Mutating a minibinder against a bacterial CHY-type domain protein

The binder covered a mixed surface on a bacterial CHY-type domain-containing protein: the N-terminal loop, neighboring strands, and a short helix with the loop that follows it.

Target sequence: MILGIETDVCGRCTHYHNENDIAALQCNQCKQYYACFKCHDQMCDHRFVPMNTENSKPVMCGKCKNFLTYEQYQQYKCPFCLASFNPRCALHKNIYFK

Starting minibinder, 93 residues: SRRIIRQIRRVIRLLKRQPNYSRKMLRLLRKLLRLVRAERGDDSEAAVERRLRVLQRIFRYVAGQPPAVRREAIRLFRLFIRAHQRNFNFYHQ

Folding the sequences together gives this model.
């Protein structure tokens, strides 16, 4: 399940609610998938901890719920259901990935 | 579920100490309390999702709360995740 503040079924939250804001991100400390880092930081007692880009599936597709590697996510298109992700999330790369 | 019920009640008590407390947040906390009681022992994905959606709506109002209320609401969220760990168990090592 995707965690966040007033998230819809696809993981769009109060902070990012465009049609393609459907990528959920895993916090490396609590290991849960959040709609965005702002949701995580408001709901948790710690700030979002970036996931490693190797040997991990740091992204969940909000449409099909499949888990993606960092390499798969970088295409900004789910390889399973072909839904598009918002490429503007690249502005937060250092928050989500290390 | 007893720890979650106690924690919901604690958040309600702290919220109501404010002279103009959020009635919307109170309604949602009471709704969550009802769901937790009525759905005791029901660990199905549908039941956990119903409770989670109410909890997520509560968090719309938490950022505007005093630190004590925010801290106890965050603790409620942490207890919720731990109590339903099977429904939140994602491991991709």
């Amino acid at each position: 399940m995707i965690l966040g503040i007033e998230t819809d079924v696809c993981g769009r939250c109060t902070h990012y609610h465009n049609e393609n804001d459907i990528a959920a991100l895993q916090c490396n400390q609590c290991k849960q998938y959040y709609a965005c880092f702002k949701c995580h930081d408001q709901m948790c007692d710690h700030r979002f901890v970036p996931m490693n880009t190797e040997n991990s599936k740091p992204v969940m597709c909000g449409k099909c719920k499949n888990f993606l590697t960092y390499e798969q996510y970088q295409q900004y298109k789910c390889p399973f259901c072909l839904a598009s992700f918002n490429p503007r999330c690249a502005l937060h790369k250092n928050i989500y990935f290390k | 579920s007893r720890r979650i019920i106690r924690q919901i009640r604690r958040v309600i008590r702290l919220l109501k100490r404010q002279p103009n407390y959020s009635r919307k947040m109170l309604r949602l906390l009471r709704k969550l309390l009802r769901l937790v009681r009525a759905e005791r022992g029901d660990d199905s994905e549908a039941a956990v999702e119903r409770r989670l959606r109410v909890l997520q709506r509560i968090f719309r109002y938490v950022a505007g709360q005093p630190p004590a209320v925010r801290r106890e609401a965050i603790r409620l969220f942490r207890l919720f995740i731990r109590a339903h760990q099977r429904n939140f168990n994602f491991y991709h090592q």

The binder's third helix lay along target residues Met1 to Glu6, its fourth helix reached from Leu3 to Met43 and Asp45, and its tail loop extended over the strands. All structures here were modeled, and every outcome was a prediction from those models rather than a measurement. Each step mutated the baseline, the best design so far, and was compared with it.

The first step was F77Y+Q93R. Binder Phe77, in helix 4, rested against target Leu3, Tyr34 and Met43, while the terminal Gln93 grazed target Asn55. The variant ranked lower and was dropped. Tyr77 kept the packing and added a hydrogen bond to Tyr34, and Arg93 stayed peripheral, so the contacts did not explain the decline.

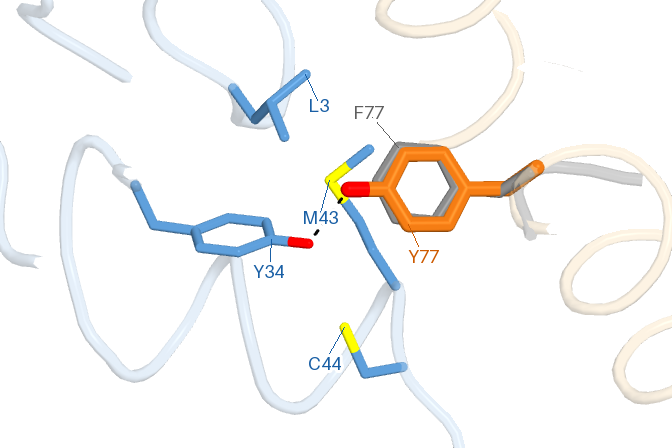
F77Y beside target Leu3, Tyr34 and Met43, with the old side chain gray, the new one orange and target residues blue. Each close-up shows one of several predicted models, with close polar atoms joined by dashes; the text goes by what most predictions agree on, which may be fewer bonds.

R60H replaced a helix 3 arginine that formed a salt bridge with target Glu6. Predicted binding was about the same, and the baseline stood. His60 still lay against Glu6 and hydrogen-bonded to it, which may have compensated for the lost charge pair.

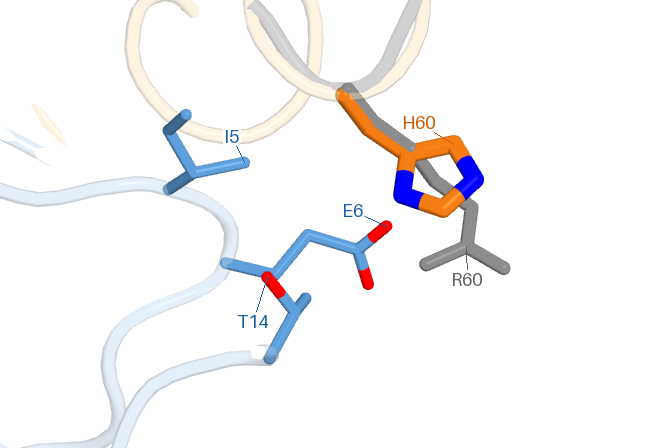
R60H near target Ile5 and Glu6.

F90M+Q93L altered the tail, where Phe90 nestled among target Gln32, Tyr33, Met60 and Phe67, and Gln93 brushed Asn55. It ranked about level and was not kept. Met90 only skimmed Phe67, Leu93 had no lasting contact, and binder Phe88 lost its backbone hydrogen bond to Gln32. Binder Tyr91 settled against Tyr33, perhaps offsetting those losses.

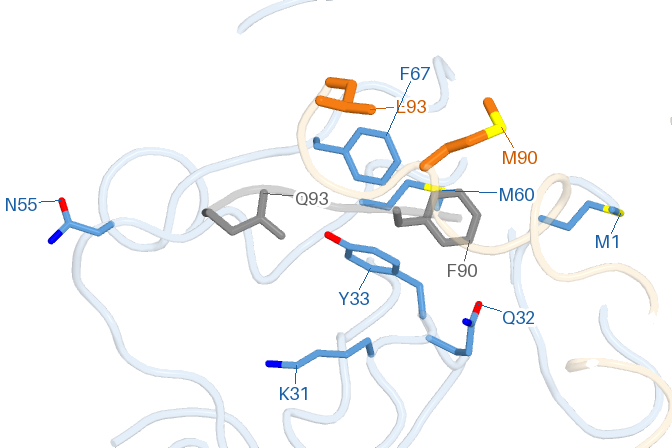
F90M+Q93L with target Gln32, Tyr33, Asn55, Met60 and Phe67.

F88H changed the tail residue touching target Met1, Leu3 and Gln32. It underperformed in silico. His88 made no steady contact, and the binder shifted, rearranging the contacts of helix 3. The more polar ring probably could not anchor the tail on this largely hydrophobic patch.

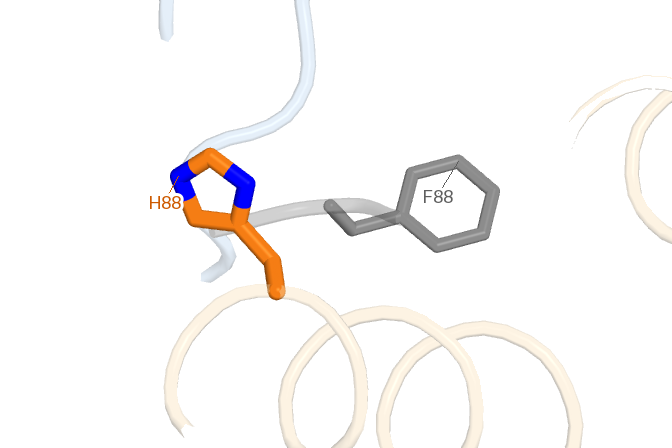
F88H, with the old binder superimposed on the new pose.

F59Y added a hydroxyl to a helix 3 ring lying against target Ile5 and Met43. This design was predicted to bind far more weakly. It could not be placed reliably on the target, possibly because a hydroxyl is costly to bury between nonpolar side chains.

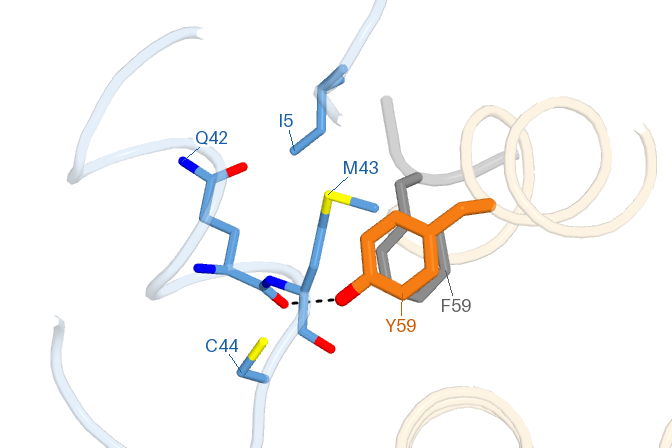
F59Y near target Ile5, Gln42 and Met43.

R60H+F77I changed both the arginine paired with target Glu6 and the ring covering Leu3, Tyr34 and Met43. The pair ranked far lower, with no dependable binding geometry. Since R60H alone had been neutral, the shorter, branched Ile77 was the likelier cause, although a joint effect remained possible.

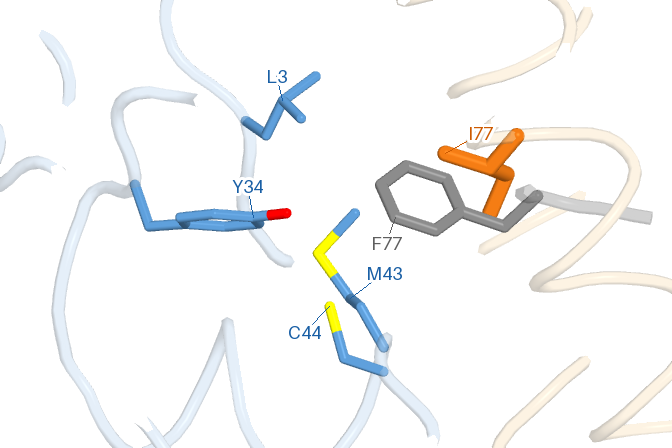
F77I with target Leu3, Tyr34 and Met43.

N87M replaced a tail asparagine that leaned on target Met1. It was predicted to bind more tightly and became the baseline. Met87 touched the same residue, and its nonpolar side chain presumably suited the target methionine better than an amide did.

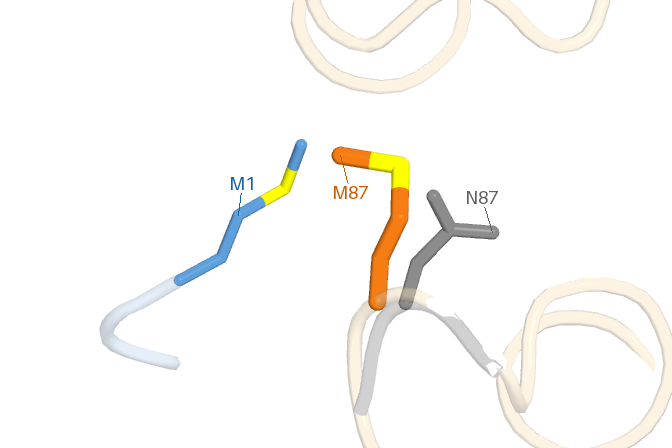
N87M beside target Met1.

A68V+F77N followed in helix 4. Ala68 had no regular target partner, and Phe77 in this baseline touched target Leu3 and Met43. The ranking hardly moved, so neither mutation was retained. Val68 stayed off the interface, while Asn77 hydrogen-bonded to Tyr34 and the Met43 backbone. Binder Met87 gained a backbone bond to Met1, but Phe88 and Phe90 lost contacts with target Gln32, so gains and losses may have canceled.

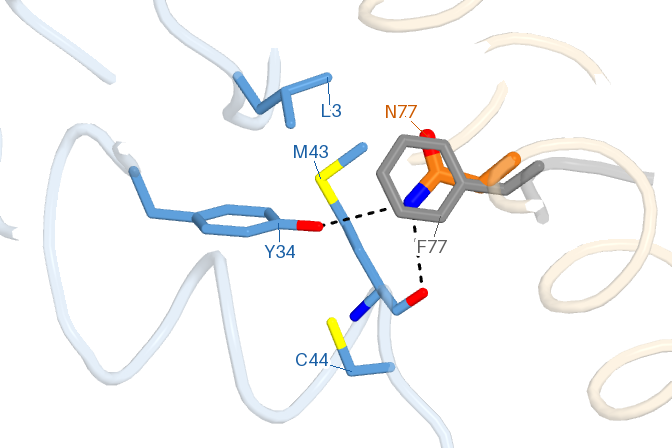
F77N among target Leu3, Tyr34 and Met43.

F59Y was then applied to the Met87 baseline, where Phe59 still met target Ile5 and Met43. It underperformed badly in silico, again without a trustworthy pose. The repeat supported the idea that this site disfavors a polar tip on the ring.

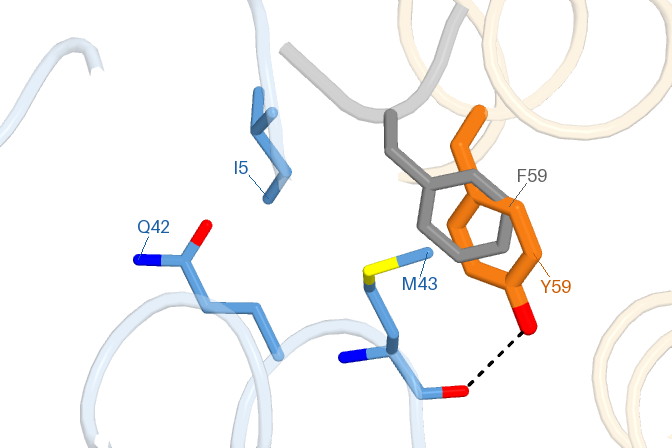
F59Y with target Ile5, Gln42 and Met43.

E49Y+R70S changed a helix 3 glutamate touching target Met1 and a helix 4 arginine with no stable contact. The design ranked far below the baseline. Tyr49 still touched Met1 and Ser70 found no partner, leaving the drop unexplained by contacts.

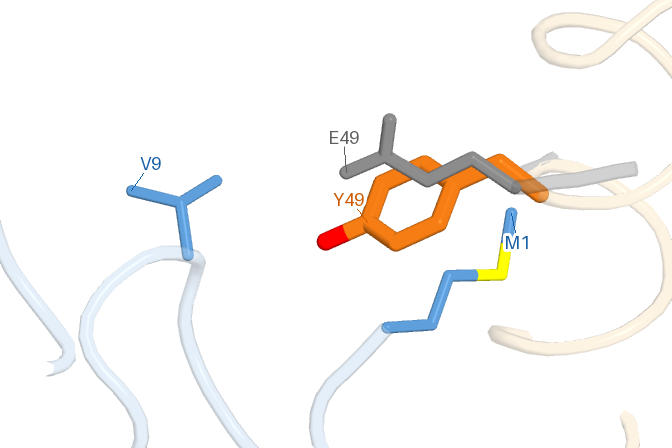
E49Y near target Met1 and Val9.

F77N+M87F replaced the ring against target Leu3 and Met43 and the methionine against Met1. It outperformed the baseline in silico by a wide margin, and both mutations were carried forward. Asn77 hydrogen-bonded to Tyr34 and the Met43 backbone, and Phe87 lay on Met1 with a bond between their backbones. Binder Gln56 also reached the target Thr7 backbone, and Ile81 met Gln32. Because F77N had been neutral alongside A68V, the gain may have come from the larger nonpolar face of Phe87 or from the two mutations together.

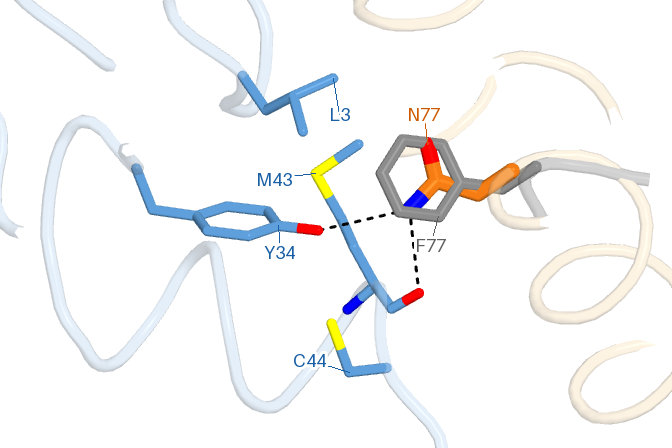
F77N beside target Leu3, Tyr34, Met43 and Cys44.

Q56R changed a helix 3 glutamine that lay against target Gly4 and hydrogen-bonded to Ile2, Glu6 and Thr7. The mutant was predicted to bind much more weakly. Arg56 kept the bonds to Ile2 and Glu6 but lost those to Thr7. An amide both donates and accepts hydrogen bonds, so glutamine probably bridged this loop in a way the longer, donor-only arginine side chain could not.

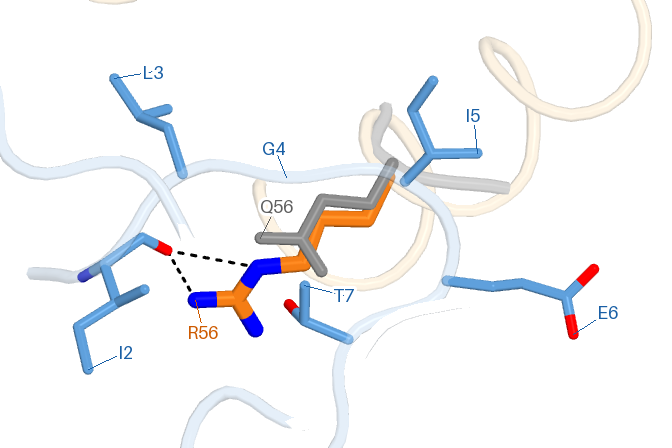
Q56R along target residues Ile2 to Thr7.

N77Y exchanged the asparagine bonded to target Tyr34 and the Met43 backbone for tyrosine. It ranked far lower. Tyr77 bonded to Tyr34 and reached Leu3, but the Met43 backbone bond vanished, as did the bonds from binder Gln56 to the Glu6 and Thr7 backbones. The bulky ring likely kept helix 3 from seating as before.

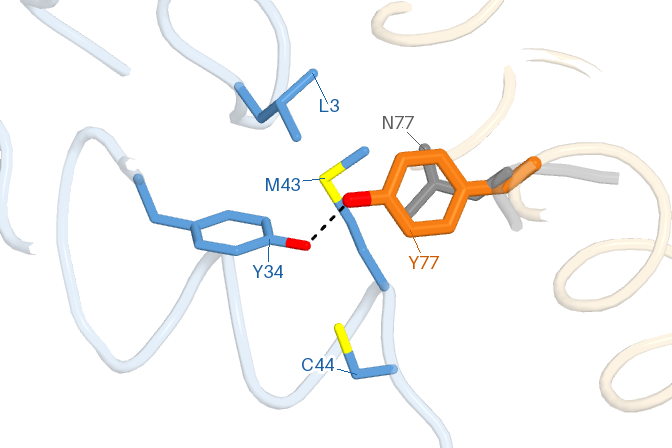
N77Y with target Leu3, Tyr34 and Met43.

N77F+R78K changed that same asparagine and the adjacent arginine, which was salt-bridged to target Asp45. Much weaker binding was predicted. Lys78 preserved the bridge, whereas Phe77 touched Leu3 and Met43 without hydrogen bonds, and Gln56 lost the same backbone bonds as with tyrosine. That resemblance pointed to position 77, though a cost from lysine could not be excluded.

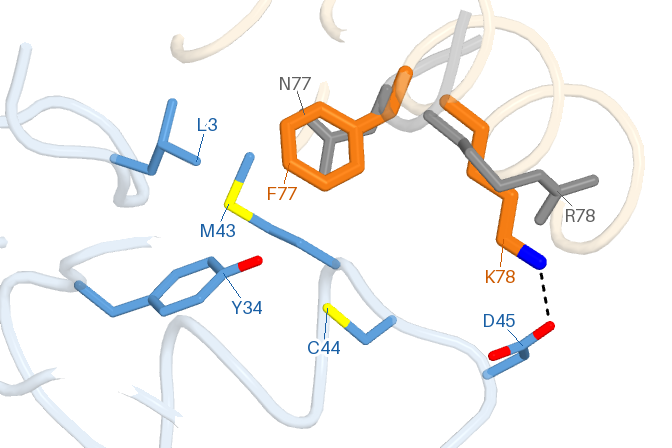
N77F+R78K with target Leu3, Tyr34, Met43 and Asp45.

R53Q+I81L altered Arg53 in helix 3, which lightly brushed target Thr7 and Val9, and Ile81 in helix 4, which sat against Leu3 and Gln32. This variant underperformed heavily in silico. Gln53 had no steady partner, Leu81 kept only Leu3, and binder Asn77 lost its bond to target Tyr34. Leucine's different branching may have disturbed the neighboring fit, but neither mutation was tested alone.

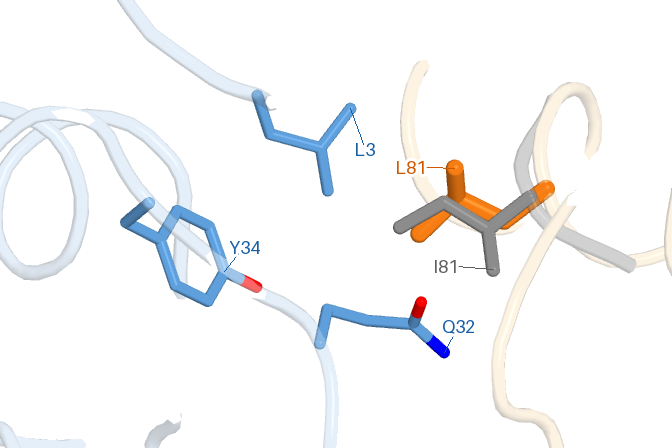
I81L near target Leu3, Gln32 and Tyr34.

F87I+Y91H changed the tail, where Phe87 held target Met1 and Tyr91 grazed Lys31. It ranked lower and was set aside. Ile87 touched Met1 without the backbone bond, and His91 met target Phe67. Binder Asn89 gained a bond to Gln32, but Phe88 and Phe90 lost their backbone bonds to Gln32 and Gln26, suggesting a less favorable path for the tail.

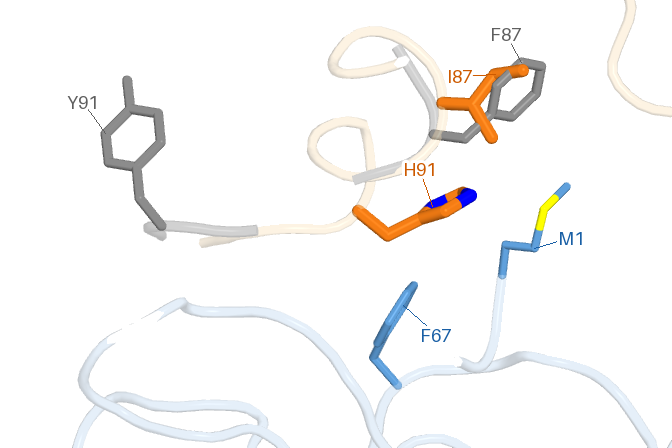
F87I+Y91H near target Met1 and Phe67, with the old binder superimposed on the new pose.

The best design overall carried F77N+N87F relative to the start. It was predicted to bind far more tightly, with a confidently modeled interface.

Final sequence: SRRIIRQIRRVIRLLKRQPNYSRKMLRLLRKLLRLVRAERGDDSEAAVERRLRVLQRIFRYVAGQPPAVRREAIRLNRLFIRAHQRFFNFYHQ

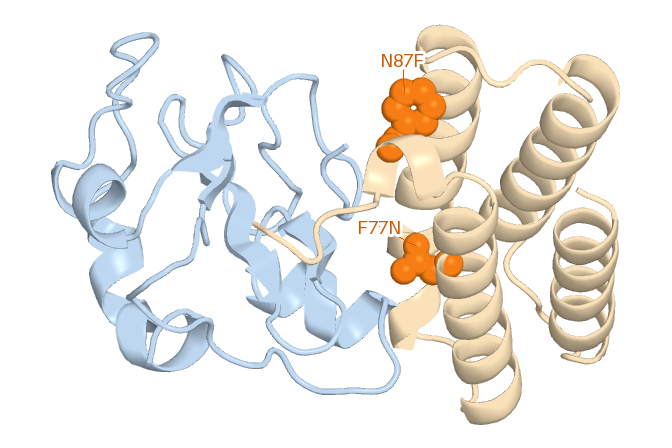
The final complex, with the target pale blue, the binder pale orange and the F77N+N87F side chains as orange spheres.

For this target, the predictions favored nonpolar anchors combined with compact hydrogen-bonding side chains. The binder's anchors were Phe59 on Ile5 and Met43, Ile81 on Leu3 and Gln32, and Phe87 and Phe88 around Met1. Its amides, Gln56 along the N-terminal loop and Asn77 between Tyr34 and Met43, engaged the target backbone. Binder Arg60 and Arg78 paired with Glu6 and Asp45, although position 60 tolerated histidine, and tail positions 90 and 93 accepted a joint change. The models argued against tyrosine at 59, histidine at 88, arginine at 56 and, once Phe87 was present, an aromatic ring at 77.